The target is a nitroreductase from Actinomycetes.

Target sequence: MTPPPEPQPDLLALLRSVRATRWFTDDAVTEAEIAAIVEAARWTGSARNRQPWRLLIATDAAVRARLGGLGAYAGHLAAAPVVVALAVDRDLGGADASFDEGRLCQTIVLAAHALGLGSCPATIFPEDNVRAAADLLGVGPPWRVEHAIALGRPAPRPPRVTAVPTGRRAADEFAGPPRPTP

Starting minibinder sequence: MTVELLEEDDPALLRRVAPYVIDAYLKFRRGEAEEVTYRDGDDEIIVEIAGGDTRSTYVQVTLRGKVYIFRVR

In silico complex, binder last:
Amino acid sequence: MTPPPEPQPDLLALLRSVRATRWFTDDAVTEAEIAAIVEAARWTGSARNRQPWRLLIATDAAVRARLGGLGAYAGHLAAAPVVVALAVDRDLGGADASFDEGRLCQTIVLAAHALGLGSCPATIFPEDNVRAAADLLGVGPPWRVEHAIALGRPAPRPPRVTAVPTGRRAADEFAGPPRPTP
Amino acid sequence: MTVELLEEDDPALLRRVAPYVIDAYLKFRRGEAEEVTYRDGDDEIIVEIAGGDTRSTYVQVTLRGKVYIFRVR
């Protein structure tokens, strides 16, 4: 019999502090760290517990560089020492597959952050690139590889000017009770 | 400084694009931009910072809808 989990106040702080990382040290991610992230990800919930997914762990530099060219904003995959590719079975997952994949991706991101690692998701597109990624990683239909996650130890980023908005909408703009229909 | 085209062996592409990668990289290092667009004949070449490690900056180049990854050391 498993006792109920204790409240984890520091977990909420971890959820608020996670940020995308595209700059990594030369240091390796250990097999133990990868295994811990994979185990946390394995427990991600999915619709009807379909688990319509596999993780493919790419450490080979040529594979990572090739994946980096398969999306308009995927180049950081080449910079990371580890790439975790998400293979999704769209036939098994059905209409819920994209939502389930998002849950899986965020679990990996949070698990990495809990270990002091950095990560950054990437989208593989368009369709020809999705097919190329599956071929590169040795999976075939019904599996599709539409996302991958760069993973490594964070390094300081260079100075920058950015047009990307930061911050978050106000809490009362973001959430509230439902409004009655007129 | 070295500029290396990853994943492809295309010396003509490397020769054509490397000057743009170098110019953009210097802007990125100074924090002046994260993306620079160049005209090369009738083509538009978009150079963007992608990420890096302690020794290298990874830069992506979009040309005619294809993305190429360069490593700058």
């Amino acid at each position: 019999m498993t006792p109920p989990p204790e409240p984890q106040p520091d977990l909420l702080a971890l959820l608020r502090s996670v940020r995308a990382t595209r700059w990594f040290t030369d240091d390796a991610v250990t097999e133990a760290e990868i295994a811990a992230i994979v185990e946390a990800a394995r427990w991600t919930g999915s619709a009807r517990n379909r688990q319509p997914w596999r993780l493919l762990i790419a450490t080979d530099a040529a594979v990572r560089a090739r994946l980096g060219g398969l999306g308009a904003y995927a180049g950081h995959l080449a910079a990371a020492p580890v790439v975790v590719a998400l293979a999704v079975d769209r036939d098994l997952g059905g209409a819920d597959a994209s939502f389930d994949e998002g849950r899986l991706c965020q679990t990996i991101v949070l698990a990495a952050h809990a270990l002091g690692l950095g990560s950054c998701p990437a989208t593989i597109f368009p369709e020809d690139n999705v097919r190329a990624a599956a071929d590169l990683l040795g999976v075939g239909p019904p599996w599709r590889v539409e996302h991958a996650i760069a993973l490594g130890r964070p390094a300081p980023r260079p100075p920058r000017v950015t047009a990307v908005p930061t911050g978050r909408r106000a809490a009362d703009e973001f959430a509230g009770p439902p409004r009655p229909t007129p | 400084m070295t500029v290396e085209l990853l994943e492809e062996d295309d010396p003509a592409l490397l020769r054509r694009v490397a000057p743009y990668v170098i110019d953009a990289y210097l802007k990125f290092r100074r924090g002046e931009a994260e993306e620079v667009t160049y005209r090369d004949g009738d083509d538009e070449i978009i150079v963007e910072i992608a990420g890096g490690d302690t020794r290298s900056t990874y830069v992506q180049v979009t040309l005619r809808g294809k993305v190429y990854i360069f490593r700058v050391r």

Every structure and binding effect here is computed rather than measured.

## Position 67

Would mutating the binder's valine 67 to tyrosine let it outcompete the starting design? Yes, it is predicted to. Val67 only grazes the target's Gly69, Gly71 and Ala72, whereas tyrosine packs against them. Such small residues leave backbone exposed, which probably suits a flat ring. This design becomes the reference, the best so far, on which further mutations are made.

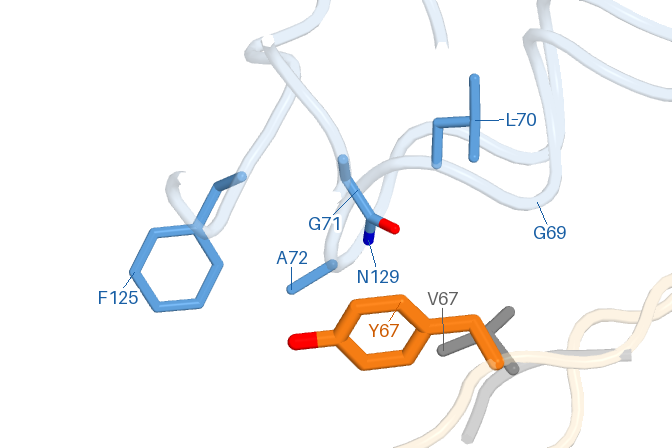
Valine 67 (gray) to tyrosine (orange), with target residues in blue, including Gly69, Gly71 and Ala72. These views use one predicted model apiece and draw its polar contacts as dashes; only those that persist from model to model count as bonds in the text.

## Positions 6 and 35

Does leucine 6 to lysine, with glutamate 35 to phenylalanine, improve on the reference? No, predicted binding declines sharply. Lys6 still meets the target's Ala65, but Phe35 gives up glutamate's hydrogen bond to the target's Tyr73 and finds no steady partner. That loss may matter, though either mutation could be responsible.

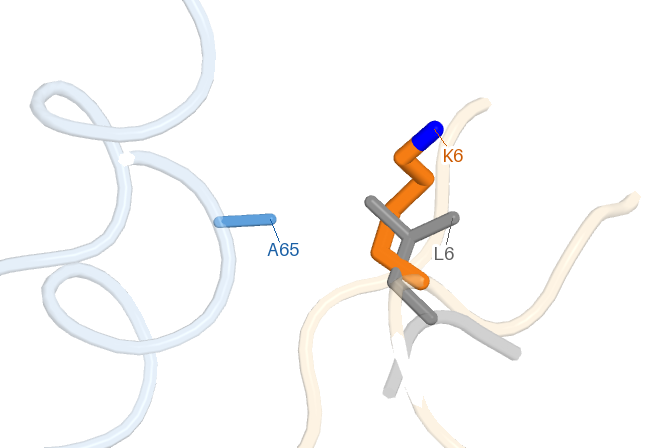
Leucine 6 to lysine, beside target Ala65.

## Position 31

After glycine 31 to valine, does the binder hold on more or less avidly? Apparently neither; computed binding looks unchanged. Glycine only brushes the target's Val161 and valine makes no lasting contact, so little seems at stake. The reference keeps Gly31.

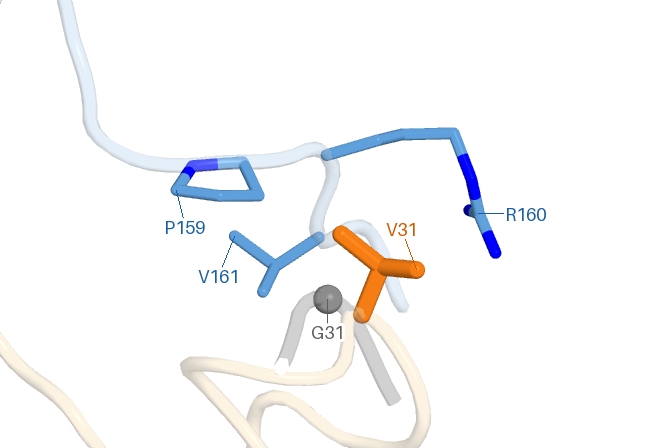
Glycine 31 to valine, with target Pro159, Arg160 and Val161.

## Position 69

Good or bad for binding: isoleucine 69 to tyrosine? Very bad, by prediction. Ile69 rests against the target's Gly68 and Gly69, while the tyrosine design cannot be placed with confidence. The larger ring may not fit so close to the target's helix.

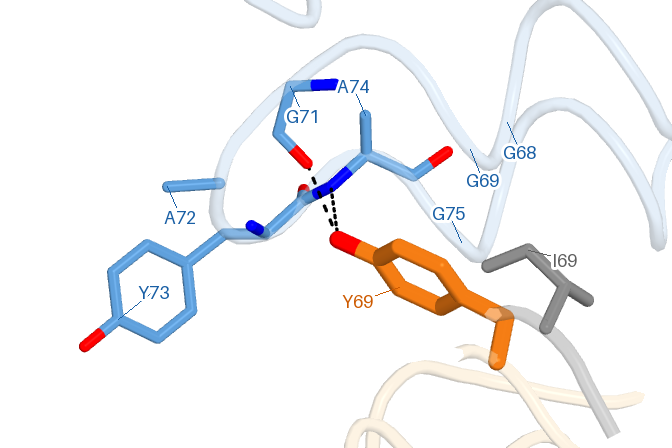
Isoleucine 69 to tyrosine, near target Gly68 and Gly69.

## Positions 7 and 58

Would glutamate 7 to tyrosine, with tyrosine 58 to glutamate, beat the reference? No, it is expected to lose heavily. Glu7 lies against the target's Ala62, Ala65 and Arg66, and Tyr58 covers the target's Ala78 and Ala79. The new design has no reliable bound arrangement. A charge on that alanine patch could be costly, but the two effects cannot be separated.

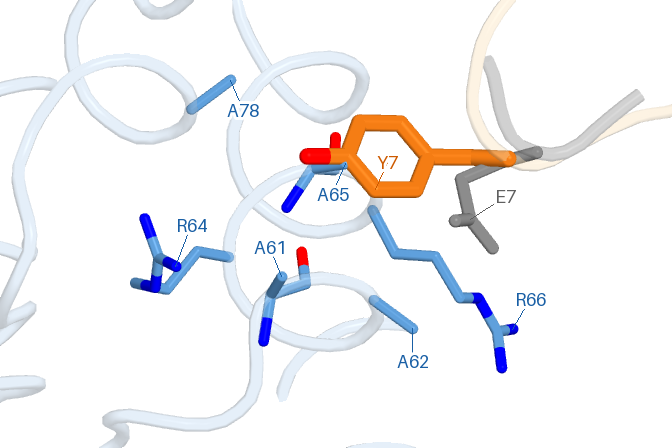
Glutamate 7 to tyrosine, overlaid on the reference pose near target Ala62, Ala65 and Arg66.

## Position 67 again

Does tyrosine 67 to asparagine improve binding over the reference? No, modelled binding falls steeply. Asparagine still touches the target's Gly69 and hydrogen-bonds to its Gly71 backbone, but the packing against its Gly71 and Ala72 is gone. Broad coverage seems worth more here than a polar bond.

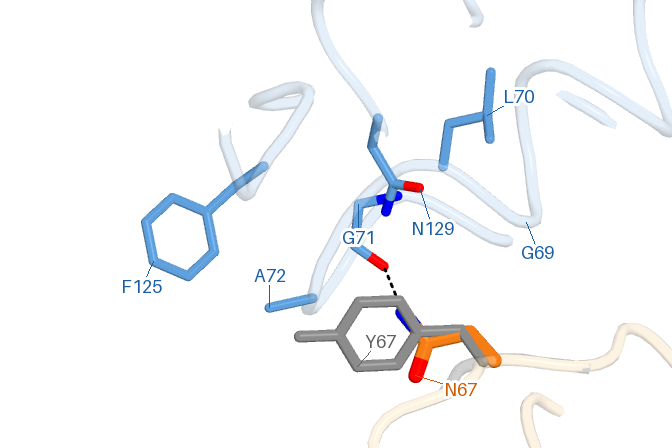
Tyrosine 67 to asparagine, with target Gly69, Gly71 and Ala72.

## Position 28

After phenylalanine 28 to methionine, is binding more or less avid? More avid, the prediction suggests. From the binder's helix, both side chains pack against the target's Trp23 and Pro158, so the contacts do not explain the gain. Perhaps flexible methionine settles in more comfortably. Met28 joins Tyr67 in the reference.

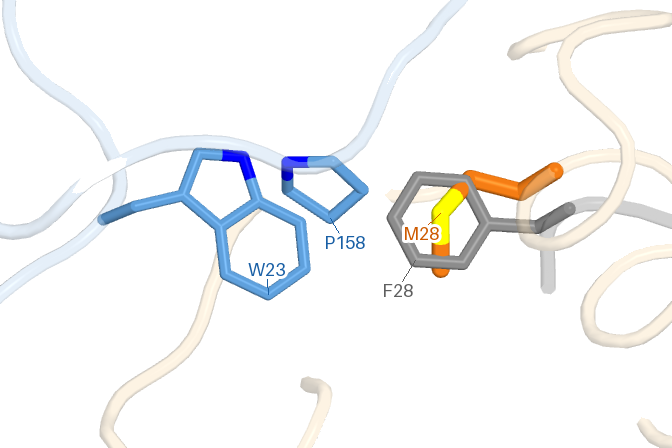
Phenylalanine 28 to methionine, beside target Trp23 and Pro158.

## Position 58

Is tyrosine 58 to alanine good or bad for binding? Bad, as computed. The ring covers the target's Ala78 and Ala79, while alanine scarcely reaches its Gly75 and Ala79. This patch of small residues probably needs the binder to supply the bulk.

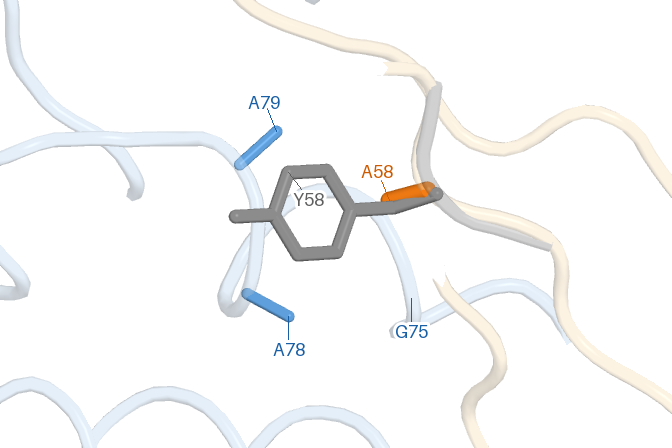
Tyrosine 58 to alanine, facing target Gly75, Ala78 and Ala79.

## Position 49

Would the isoleucine 49 to methionine design outcompete the reference? No, it is predicted to lose by a wide margin. Both residues contact the target's Trp23, but the binder's Met28 now loses Trp23 and Pro158, and its Glu35 stops packing against the target's Tyr73. Branched isoleucine, well suited to a strand, may keep the surrounding interface in order.

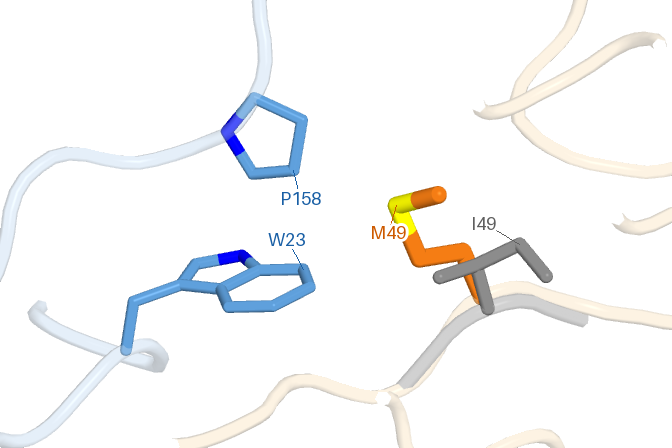
Isoleucine 49 to methionine, with target Trp23 and Pro158.

## Position 60

Compared with the reference, does glutamine 60 to arginine improve binding? No, predicted binding is far weaker. Gln60 hydrogen-bonds to the target's backbone at Gly68, Gly71 and Tyr73. With arginine, no convincing complex emerges; a longer, charged side chain may be hard to accommodate there.

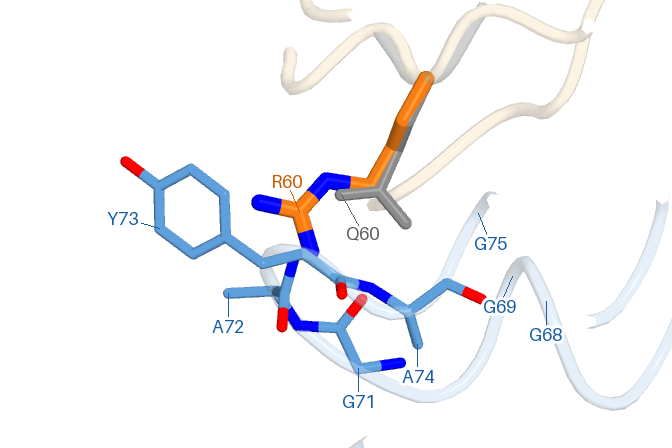
Glutamine 60 to arginine, overlaid on the reference pose near target Gly68, Gly71 and Tyr73.

## Position 52

After glycine 52 to tyrosine, does the design bind more or less avidly? Much less avidly, as modelled. Gly52 forms backbone-to-backbone hydrogen bonds with the target's Arg22 and Phe24, and the tyrosine design has no trustworthy placement. Backbones this close probably leave no room for a ring.

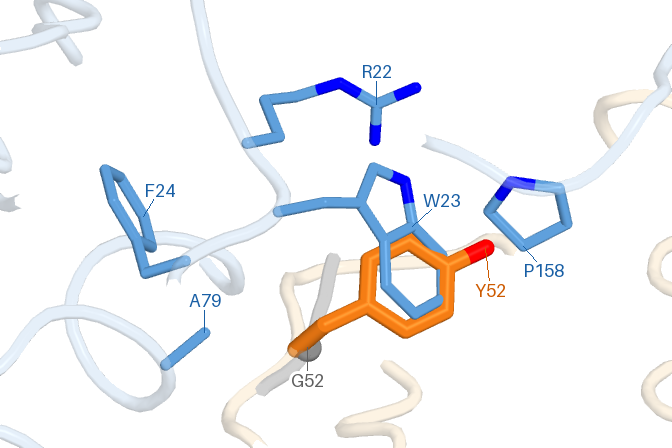
Glycine 52 to tyrosine, overlaid on the reference pose near target Arg22, Trp23 and Phe24.

## Positions 53 and 58

Good or bad: aspartate 53 to threonine, with tyrosine 58 to phenylalanine? Good for predicted binding. Asp53 puts a negative charge near the target's Asp26, also negative, whereas neutral threonine touches that region lightly. Phe58 preserves the packing on the target's Ala78 and Ala79. Elsewhere, the binder's Glu48 gains a salt bridge to the target's Arg22, while the binder's Met28 and Thr54 lose some packing. Relief of repulsion is a plausible reason, but neither mutation is tested alone. Both enter the reference.

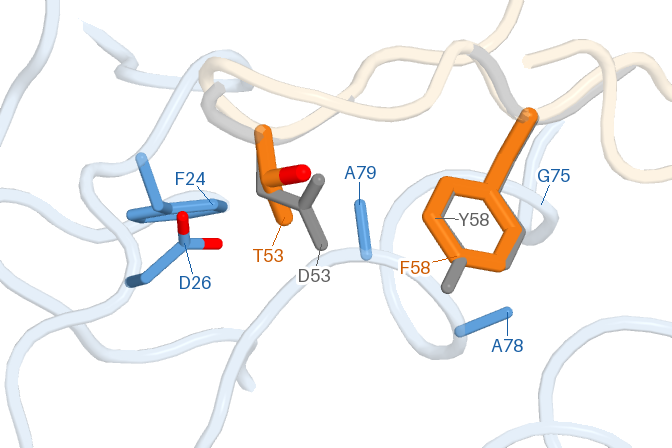
Aspartate 53 to threonine and tyrosine 58 to phenylalanine, with target Asp26, Ala78 and Ala79.

## Position 60 again

Would glutamine 60 to leucine win against the reference? No, it is expected to lose. In this reference, Gln60 hydrogen-bonds to the target's Gly71 backbone. Leucine's side chain cannot, and merely skims that stretch. Together with the arginine design, this suggests the site prefers a neutral hydrogen-bond donor.

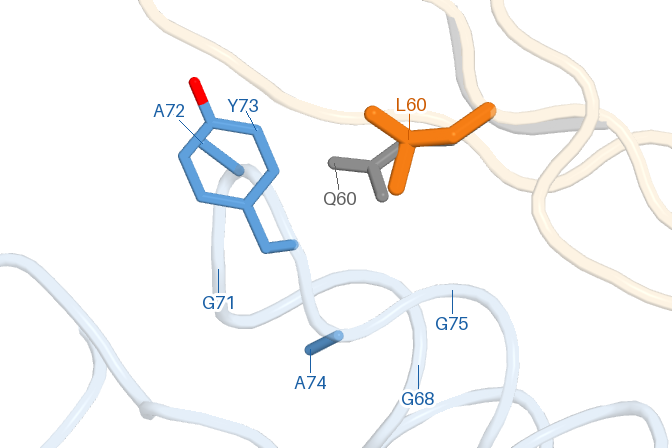
Glutamine 60 to leucine, near target Gly68, Gly71, Ala72 and Gly75.

## Positions 7 and 67

Does glutamate 7 to aspartate, with tyrosine 67 to phenylalanine, improve binding? No, computed binding is on a par with the reference, which stays. Asp7 keeps the target's Arg66 but loses its Ala62. Phe67 covers the target's Gly69, Gly71 and Ala72 as tyrosine does, suggesting that the ring matters more than the hydroxyl.

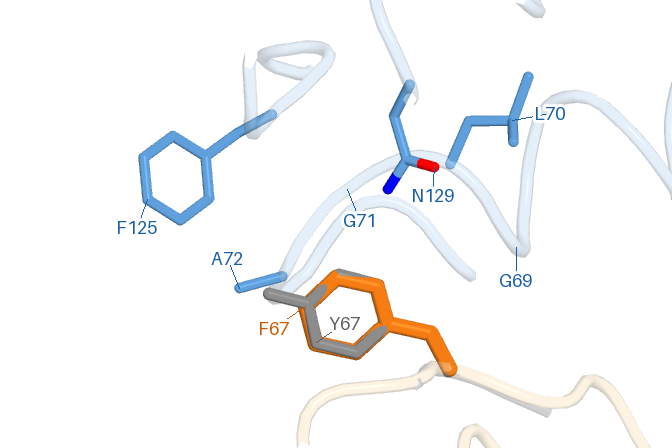
Tyrosine 67 to phenylalanine, with target Gly69, Gly71 and Ala72.

## Position 34

After glutamate 34 to aspartate, is binding more or less avid? Neither, by prediction. The shorter acid trades a salt bridge with the target's Arg22 for one with its Arg160, and the binder's Ile49 and Ala50 lose backbone hydrogen bonds to Arg22. Gains and losses may cancel. The reference keeps Glu34.

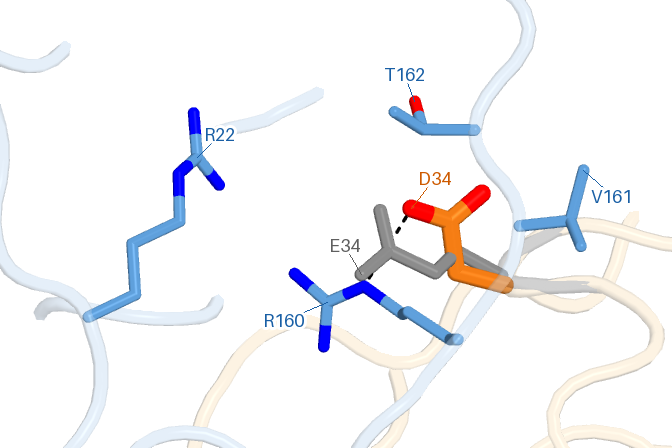
Glutamate 34 to aspartate, with target Arg22 and Arg160.

## Positions 7 and 48

Good or bad for binding: glutamate 7 to methionine, with glutamate 48 to tryptophan? Neither, as modelled. Position 7 shifts from the target's Ala62 and Arg66 to its Gly69. Trp48 still packs against the target's Tyr73, but the salt bridges from binder positions 48 and 34 to the target's Arg22 disappear. They may be dispensable, or new packing may compensate. The reference is unchanged.

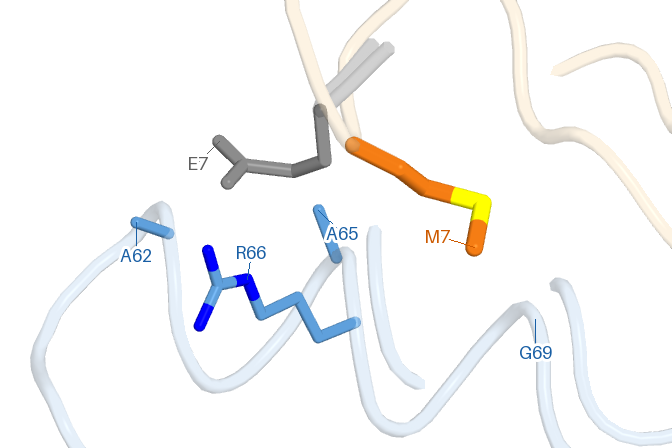
Glutamate 7 to methionine, with target Ala62, Arg66 and Gly69.

## What the target wants

The best design overall carries Met28, Thr53, Phe58 and Tyr67, and is predicted to bind far better than the start.

Its sequence: MTVELLEEDDPALLRRVAPYVIDAYLKMRRGEAEEVTYRDGDDEIIVEIAGGTTRSTFVQVTLRGKYYIFRVR

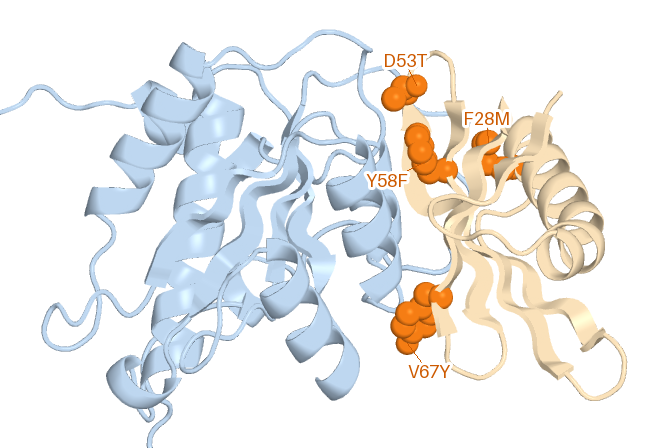
The whole final complex, with the target pale blue, the binder pale orange and side chains that differ from the start as orange spheres.

The predictions favor aromatic rings over the target's glycine- and alanine-rich surface: one at binder position 67, where tyrosine and phenylalanine both appear to serve, and one at 58. They also favor glutamine at 60 to bond with exposed backbone, and glycine at 52 where the backbones meet. Near the target's Trp23 and Pro158, they prefer isoleucine at 49 and methionine at 28, so the same methionine can help in one place and hurt nearby. A neutral residue at 53 looks suitable opposite the target's Asp26, though that evidence comes from paired mutations.

The predictions argue against tyrosine in place of the binder's Gly52 or Ile69, arginine or leucine at 60, and small side chains at 58 or 67. Binder positions 7, 31, 34 and 48 appear more forgiving, each accepting some change with little computed effect.